Mutating an antibody Fv against a Cytophagales Rieske protein

The target is a Rieske (2Fe-2S) protein from Cytophagales: MIKLFSSEEEATQQVPLGKSVLLRAADANGEEEKICLSHTKDGFFAVQNTCTHAGEDLHKGFINEQNEIVCPLHSYCFNLKTGHATRGNATSLKTYRLEWKNDEATNQKALFIDL

The starting Fv, with heavy (HC) and light (LC) chains each numbered sequentially, is: VH: EVQLQESGPSLVKPSQTLSLTCSVTGDSVSESSWSWIRKFPGNKLEYMGYIASNGDTDYHPSLKSRISITRDTSKNQYYLQLNSVTTEDTATYYCASIGDGVWGAGTTVTVSS VL: DIVLTQSPATLSVTPGDSVSLSCRASQSIGSNLHWYQQKSHESPRLLIKYASYLESGIPSRFSGSGSGTDFTLSINSVETEDFGMYFCQQVDSFPYTFGGGTKLEIK

Here is the predicted structure of the unmutated complex.
């Protein structure tokens, strides 16, 4: 697993509540992955950044009250926890597991992503 | 912070091609989606079309035969080309970001002999 | 094309009044509606996105409500800087379309 943020304070500073950011990472095979990391009222979620309808980048999208990411181009909606399309006929987004773990060096909870 | 500015001629003759430039700062033109919108005399707004981050375009059905939206990543600009203009194309033309909801200041184009 | 009908065309008010502006869609658009303000010689300014979400930096006296076909922009206690044109835009189905606008003017 890869550490994204060393604390909850850093995570919120980097990704404020209601916002998403683009992560560029390498998977286990060294291939680049674009990941939309979103901070919702129910915590952080990570999905593929490429909309499955027309390929638009999701990190500039709106997060609605149902914790869905809304694609800014065609307003397709995806559940951030499951990746399922909730508005529009599109295949599901790839999702990434996130985990808060105690960082022994700082004695604070750090956020990790499983690629 | 993203900013957009339109530039181009203010006067175009009927049957000519209208060409406008949008200069973008604060974002990469190739990593976002961009639109052209025009406002006619009388305050009617028309969404003309867009260029998506992947380079795909879609255009208002009434304009499809004569409109083109393109971009140049090296200049960080995107463009509107509207062929065969008539006096009914007289409008204020805006460029706008789709994701950020930001519009340029607009440029007024008059089509007249 | 989805037609958006805004009413009233003109709304004359005194500063301090509270007002509601209507936008009606010719078919259901869910919550896929934005509200813009445009003052003379300025570019449009996004106020409300997706029917009810206030854009960052917009005063809290602005609010939006509605879904489906009927949408409302409300201004609680109009201030002098609020006078100008207000447009709704649907973002449900391309081509995206705008309402005809409501002019908010001083009485």
């Amino acid at each position: 697993m890869i550490k994204l943020f060393s604390s909850e304070e850093e995570a919120t500073q980097q990704v404020p509540l209601g916002k998403s950011v683009l992560l560029r990472a390498a998977d286990a095979n060294g291939e680049e992955e674009k990941i939309c990391l979103s901070h919702t009222k129910d915590g952080f979620f990570a999905v593929q950044n490429t909309c499955t309808h027309a390929g638009e980048d999701l990190h500039k999208g709106f997060i609605n009250e149902q914790n869905e990411i809304v694609c800014p181009l065609h307003s397709y909606c995806f559940n951030l926890k499951t990746g399922h399309a909730t508005r529009g006929n599109a295949t599901s987004l790839k999702t990434y597991r996130l985990e808060w773990k105690n960082d022994e060096a700082t004695n604070q909870k750090a956020l990790f992503i499983d690629l | 912070e993203v900013q957009l500015q339109e530039s181009g001629p203010s006067l175009v003759k009927p049957s000519q091609t209208l060409s406008l430039t949008c200069s973008v700062t604060g974002d990469s033109v190739s990593e976002s989606s961009w639109s052209w919108i025009r406002k006619f005399p009388g305050n009617k707004l028309e969404y003309m079309g867009y260029i998506a981050s992947n380079g795909d375009t879609d255009y208002h059905p009434s304009l499809k035969s004569r409109i083109s939206i393109t971009r140049d990543t090296s200049k960080n600009q995107y463009y509107l080309q509207l062929n065969s203009v008539t006096t009914e194309d007289t409008a204020t033309y805006y460029c706008a970001s789709i994701g950020d909801g930001v519009w340029g200041a607009g440029t007024t184009v008059t089509v007249s002999s | 094309d989805i037609v958006l009908t805004q009413s009233p065309a003109t709304l004359s008010v005194t500063p301090g009044d509270s007002v509601s502006l209507s936008c009606r869609a010719s078919q259901s658009i869910g919550s896929n509606l934005h509200w813009y303000q445009q003052k003379s010689h300025e570019s449009p300014r996004l106020l409300i996105k997706y029917a009810s979400y206030l854009e960052s930096g917009i005063p809290s006296r602005f609010s939006g409500s509605g879904s489906g076909t009927d949408f409302t922009l409300s201004i609680n206690s109009v201030e002098t800087e609020d006078f100008g044109m207000y447009f709704c835009q649907q973002v449900d189905s391309f081509p995206y379309t705008f309402g005809g606008g409501t002019k908010l003017e001083i009485k």

All structures and binding outcomes here are computed predictions, with no experiment behind them.

The mutant HC Ser32Tyr with LC Tyr53Ile is flagged sharply down in predicted affinity. In the parent, HC Ser32 hydrogen-bonds to target Lys60, and LC Tyr53 rests against target Phe62 and Glu65. The mutant yields no reliable pose, so its contacts cannot explain the drop. The starting Fv remains the parent.

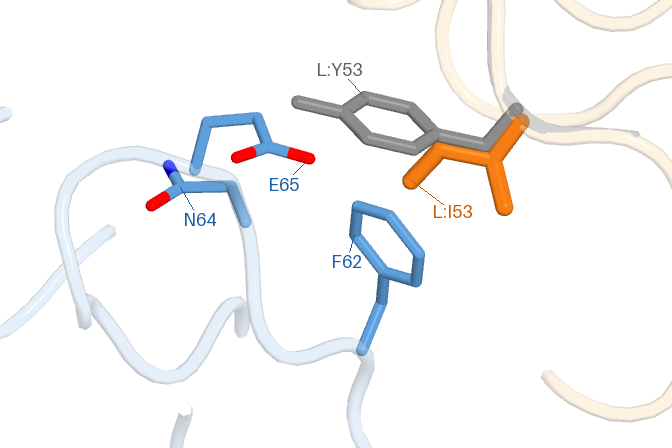
LC Tyr53Ile, overlaid on the parent's pose near target Phe62, Asn64 and Glu65, with the old side chain gray, the new orange and target residues blue. In every panel, a dashed line is a polar contact in that particular model; the text goes by what most predictions agree on, which may be fewer bonds.

For HC Ser32Asn with LC Tyr96Asp, the predicted effect on binding is strongly unfavorable. The mutations alter the hydrogen-bond partners of target Lys60 and the target Leu73 backbone, respectively. Aspartate probably cannot match tyrosine's reach, but again the complex is too uncertain to read.

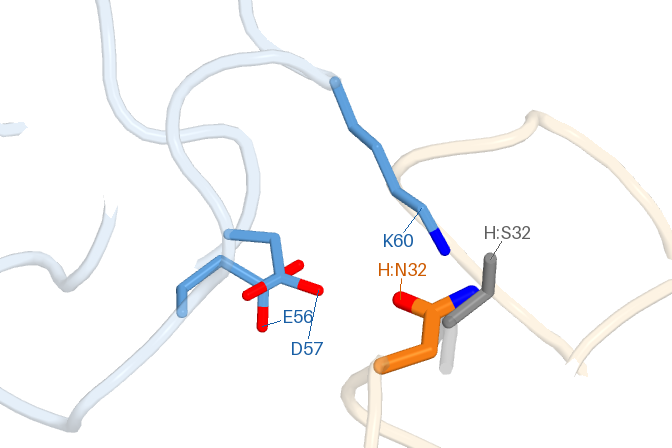
HC Ser32Asn beside target Glu56, Asp57 and Lys60.

With HC Gly99Asp and LC Tyr50Val, modelled association seems to deteriorate badly. HC Gly99 only grazes target Lys60 and Pro72, while LC Tyr50 covers target Phe62 and Val70. No dependable pose emerges, leaving crowding at the former site and lost coverage at the latter as guesses.

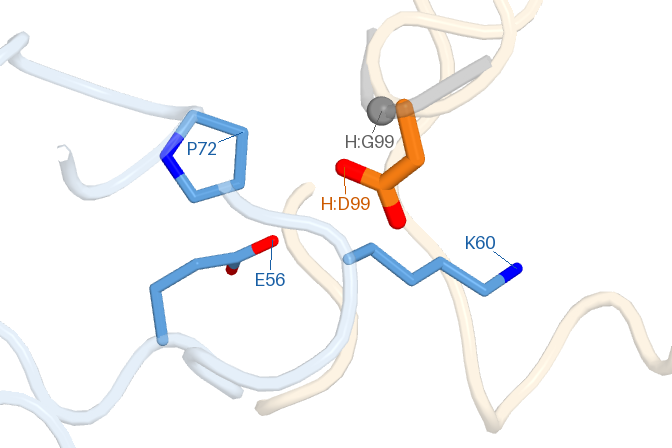
HC Gly99Asp, overlaid on the parent's pose near target Glu56, Lys60 and Pro72.

Through LC Gly30Leu and LC Asn32Phe, both in CDR-L1, predicted affinity rises. LC Asn32 hardly reaches target Ser75 and Arg87, whereas phenylalanine lies against both and against target Cys77. LC Leu30 brushes Arg87, where glycine made no lasting contact. Elsewhere, HC Asp100 packs against target Lys60, and HC Ser53 bonds to the target Gly55 backbone. The ring's added coverage is the likeliest cause, though the pair is not separated. This mutant becomes the parent.

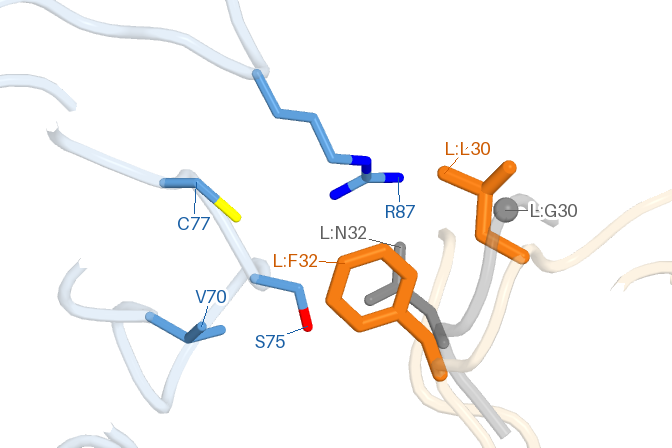
LC Asn32Phe and LC Gly30Leu near target Val70, Ser75, Cys77 and Arg87.

The mutant LC Leu30Asp with LC Tyr50Trp comes out down in predicted affinity. Aspartate stays at the fringe of target Arg87 without forming a salt bridge. Tryptophan extends the packing from target Phe62 and Val70 to Gly61 and Pro72, but HC Ile98 loses Pro72. The larger ring may simply compete with an existing contact. The parent stays.

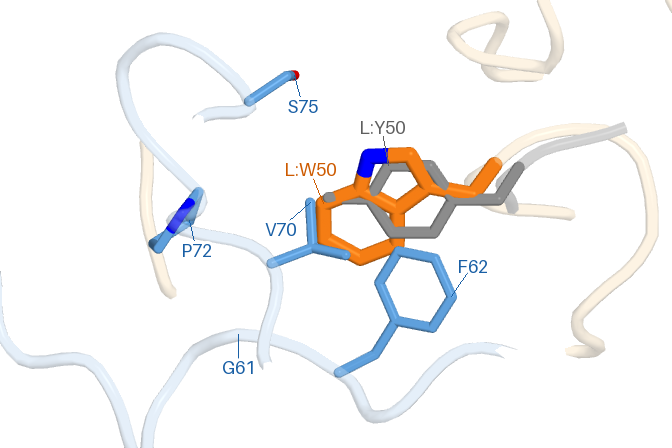
LC Tyr50Trp among target Gly61, Phe62, Val70, Pro72 and Ser75.

The computed effect of HC Gly99Asp with LC Phe32Lys is very unfavorable. HC Asp99 presses on target Lys60 and Pro72 but sits near acidic Glu56, and HC Asp100 loses its salt bridge to Lys60. LC Lys32 bonds to the target Ser75 backbone, yet gives up Cys77 and puts positive charge beside Arg87. Repulsion at both sites plausibly contributes.

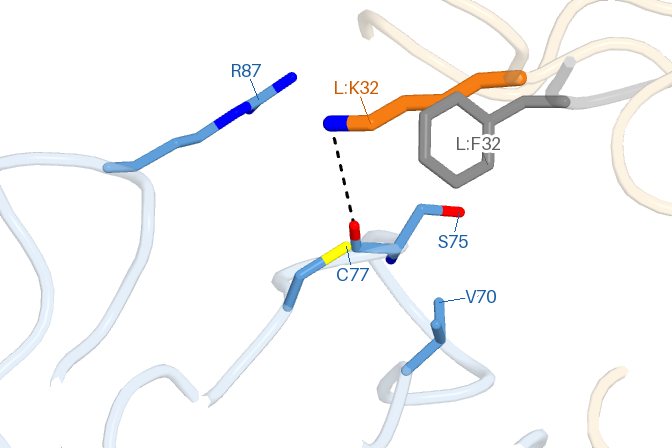
LC Phe32Lys near target Val70, Ser75, Cys77 and Arg87.

With LC Tyr53Glu and LC Asp92Ser, association seems to weaken in the model. In this parent, LC Tyr53 packs against target Phe62 and Glu65 and also hydrogen-bonds to Glu65; glutamate merely skims target Lys19 and Phe62. LC Ser92 keeps the backbone bond to target Arg87 but trades the salt bridge for a hydrogen bond. HC Glu31 also loses its bridge to target Arg24, so several losses may add up.

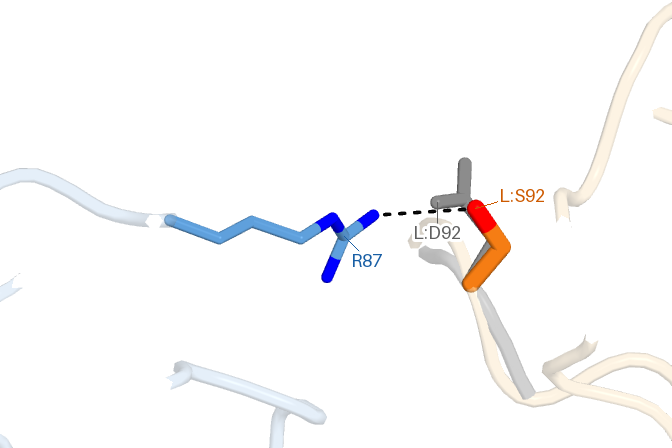
LC Asp92Ser beside target Arg87.

When HC Gly99Glu and LC Phe32Gln modify the parent, predicted affinity falls steeply. HC Glu99 leans on target Lys60 and Pro72 without a salt bridge, and HC Ser33 loses its bond to target Glu56. LC Gln32 hydrogen-bonds to target Ser75 but leaves Cys77 and Arg87. A polar bond appears a poor substitute for the ring's broad face.

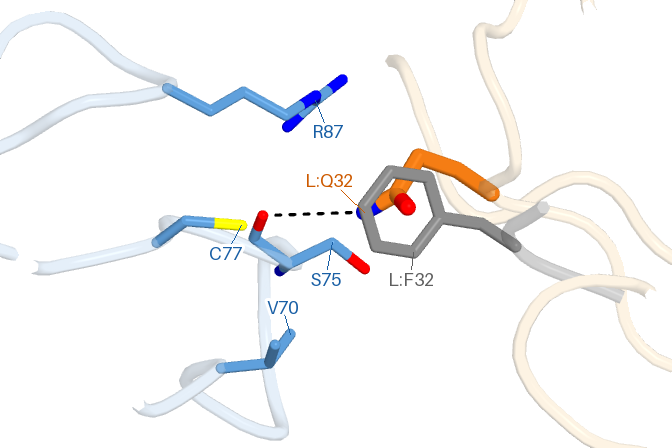
LC Phe32Gln near target Val70, Ser75, Cys77 and Arg87.

The mutant HC Ser32Trp with LC Tyr53Lys is flagged far down in predicted affinity. Tryptophan spreads over target Glu56, Asp57, Lys60 and Pro72 but forfeits serine's bond to Lys60. LC Lys53 keeps target Phe62 and loses Glu65, while HC Ile98 slips off Pro72. Covering charged residues without pairing them is probably costly.

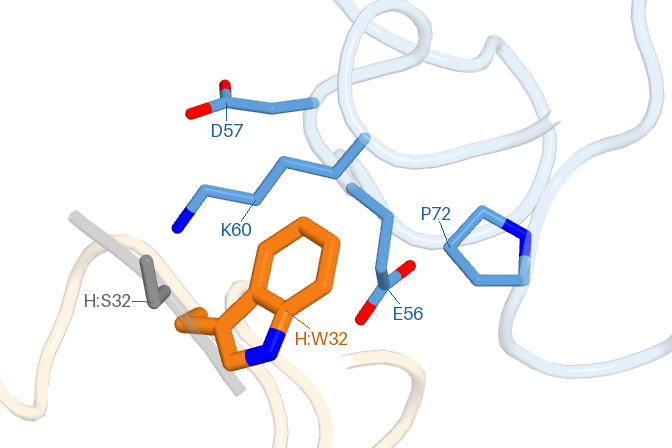
HC Ser32Trp against target Glu56, Asp57, Lys60 and Pro72.

For LC Tyr50Leu with LC Tyr53Lys, both in CDR-L2, the predicted effect is unfavorable. Leucine still contacts target Phe62 and Val70. Lysine now forms a salt bridge with target Glu65 but abandons Phe62, and the bridge from HC Glu31 to target Arg24 disappears. The new charge pair apparently cannot offset removing both aromatic rings.

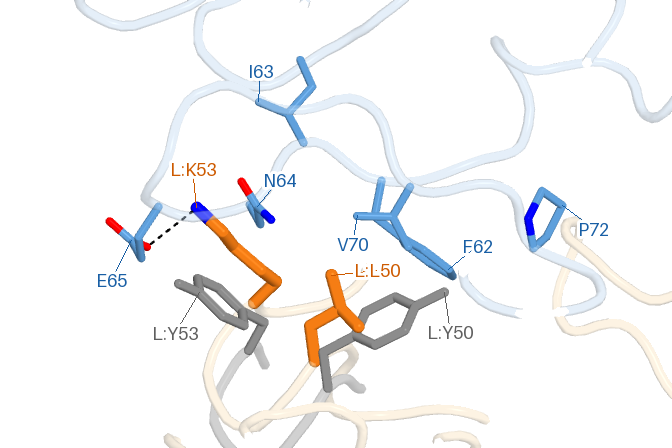
LC Tyr50Leu and LC Tyr53Lys near target Phe62, Glu65, Val70 and Pro72.

With HC Gly101Leu and LC Val91Leu, modelled association seems to improve. HC position 101 has no persistent target contact before or after, and LC position 91 keeps its backbone bond to target Ser75. HC Ser53 switches from the target Gly55 backbone to Glu56. These contacts do not explain the gain; better support of the two CDR3 loops is one possibility. Both mutations pass into the new parent.

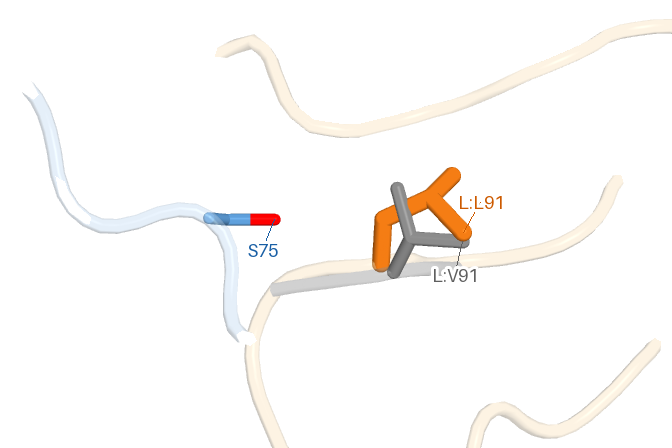
LC Val91Leu beside target Ser75.

Through HC Ser53Pro and LC Tyr53Arg, predicted affinity falls. Proline touches target Gly55 and Glu56 but lacks the hydroxyl that bonded to Glu56. Arginine keeps target Phe62 and bonds to the Ile63 backbone, leaving Glu65. HC Glu31 gains a bridge to target Lys34, but HC Asp27 nears acidic Asp57 and LC Phe32 loses Cys77, suggesting a shifted fit. The parent is unchanged.

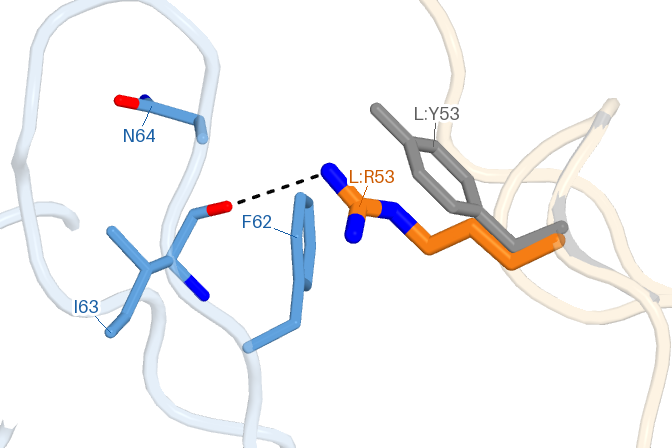
LC Tyr53Arg near target Phe62, Ile63 and Asn64, with the parent overlaid on the mutant's pose.

The mutant HC Gly99Tyr with LC Asp92Glu registers as down in predicted affinity. Tyrosine covers target Glu56, Asp57, Lys60 and Pro72 and bonds to the Asp57 backbone, while LC Glu92 preserves the bridge to target Arg87. However, HC Asp27 and HC Ser32 lose their bonds to Lys60, and HC Glu31 its bridge to Arg24. Bulk at HC 99 seems to disturb the surrounding polar network.

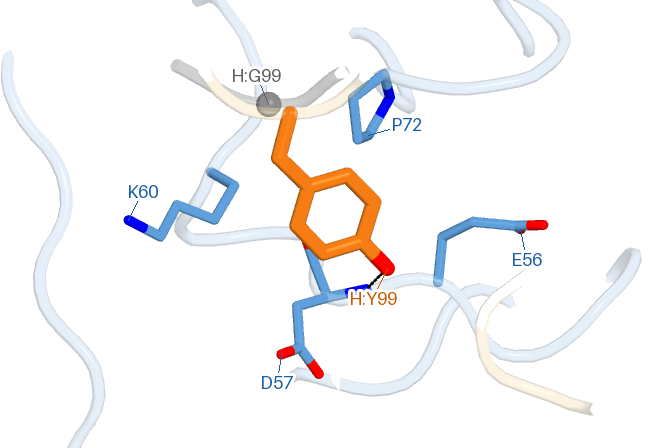
HC Gly99Tyr against target Glu56, Asp57, Lys60 and Pro72.

The computed effect of HC Asp27Glu with LC Tyr53Arg is heavily unfavorable. The longer acid still pairs with target Lys60 but sits close to Asp57. Arginine again exchanges target Glu65 for the Ile63 backbone, and HC Ile98 loses target Pro72. The approach to Asp57 and the Pro72 loss also accompanied the previous arginine mutant, so they may stem from the LC mutation.

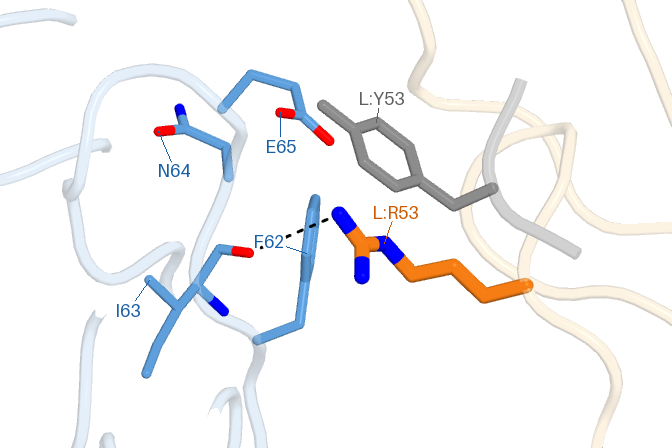
LC Tyr53Arg near target Phe62, Ile63, Asn64 and Glu65.

With LC Phe32Asn and LC Leu91Val, both reversions, predicted association seems to deteriorate. Asparagine loses target Cys77 and only brushes Ser75 and Arg87. Valine keeps the backbone bond to Ser75, but LC Asp92 loses its backbone bond to Arg87. At least one of the two larger side chains therefore appears to matter, with the contacts pointing to phenylalanine.

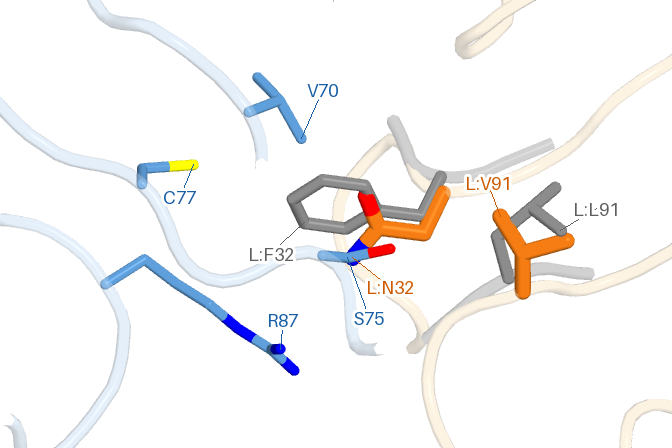
LC Phe32Asn and LC Leu91Val near target Val70, Ser75, Cys77 and Arg87.

When HC Ser53Trp and LC Leu91Tyr are introduced, predicted affinity drops sharply. Tryptophan replaces serine's bond to target Glu56 with packing on Gly55 and Glu56 and a bond to the Gly55 backbone. Tyrosine retains the target Ser75 bond and adds bonds to the Pro72 and Leu73 backbone. These contacts hardly account for the drop, though either ring may be too bulky.

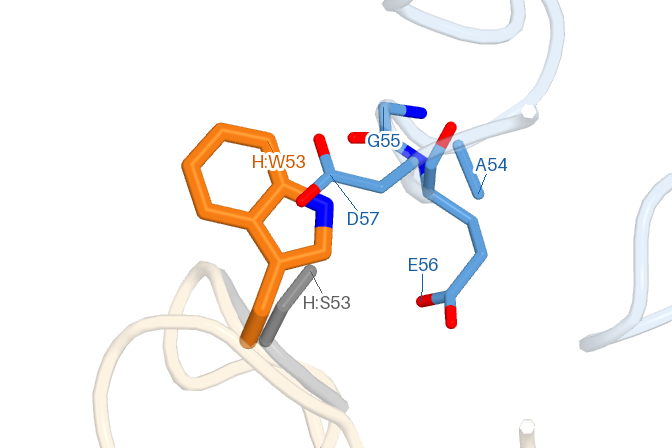
HC Ser53Trp near target Ala54, Gly55, Glu56 and Asp57.

The mutant HC Tyr50His with LC Tyr53Ile is marked far down in predicted affinity. Histidine stays against target Leu73 but loses the hydrogen bond to His74, and isoleucine keeps target Phe62 without Glu65. HC Ile98 again leaves target Pro72. Each shorter side chain seems to do only half of tyrosine's job.

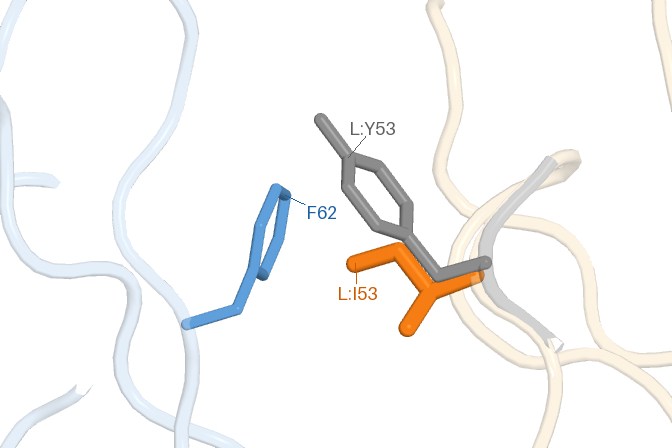
LC Tyr53Ile beside target Phe62, with the parent overlaid on the mutant's pose.

For HC Glu31Asp with LC Leu30Ser, the predicted effect on binding is roughly null. Aspartate drops the salt bridge to target Arg24 and just grazes Asp57, while serine loses leucine's faint touch on target Arg87. Both contacts appear dispensable, unless the mutations offset each other. The parent is kept.

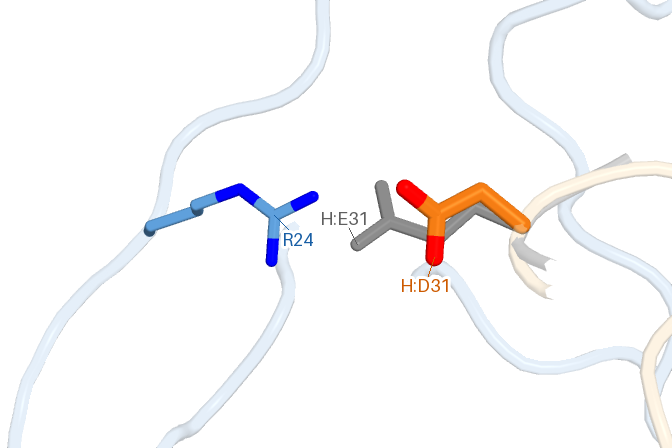
HC Glu31Asp beside target Arg24.

The best design carries HC Gly101Leu, LC Gly30Leu, LC Asn32Phe and LC Val91Leu. It is predicted to bind far better than the starting Fv, with moderate confidence in its interface.

Its sequence is: VH: EVQLQESGPSLVKPSQTLSLTCSVTGDSVSESSWSWIRKFPGNKLEYMGYIASNGDTDYHPSLKSRISITRDTSKNQYYLQLNSVTTEDTATYYCASIGDLVWGAGTTVTVSS VL: DIVLTQSPATLSVTPGDSVSLSCRASQSILSFLHWYQQKSHESPRLLIKYASYLESGIPSRFSGSGSGTDFTLSINSVETEDFGMYFCQQLDSFPYTFGGGTKLEIK

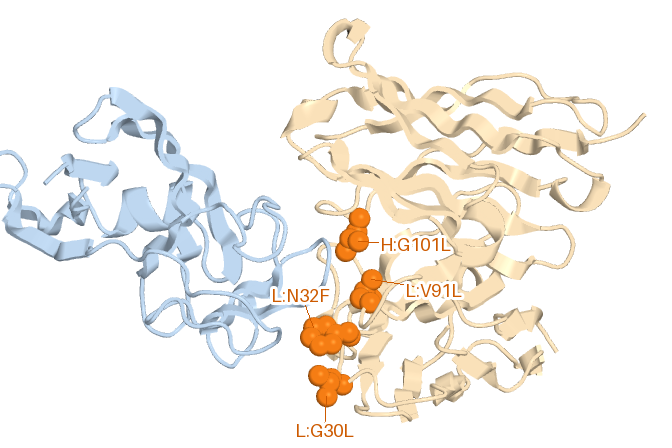
The final complex, with the target pale blue, the binder pale orange and side chains that differ from the start as orange spheres.

Every mutant pairs two mutations, so preferences at single positions are inferred. On the LC, the predictions favor phenylalanine at 32 over target Ser75, Cys77 and Arg87, an acid at 92 for Arg87, and tyrosines at 50 and 53 around target Phe62. LC Leu91 and LC Tyr96 bond to target Ser75 and the Leu73 backbone, respectively. HC Leu101 accompanies a predicted gain without a direct contact.

On the HC, the predictions favor small polar side chains facing the charged target loop: Asp27, Ser32 and Asp100 for target Lys60, and Ser33 and Ser53 for target Glu56, with glycine leaving room at 99. HC Tyr50 and HC Ile98 supply the packing around target Pro72 and Leu73. The predictions disfavor bulk at HC 32, 53 and 99, polar residues at LC 32, replacing the interface tyrosines, and placing like charges beside target Glu56, Asp57 or Arg87.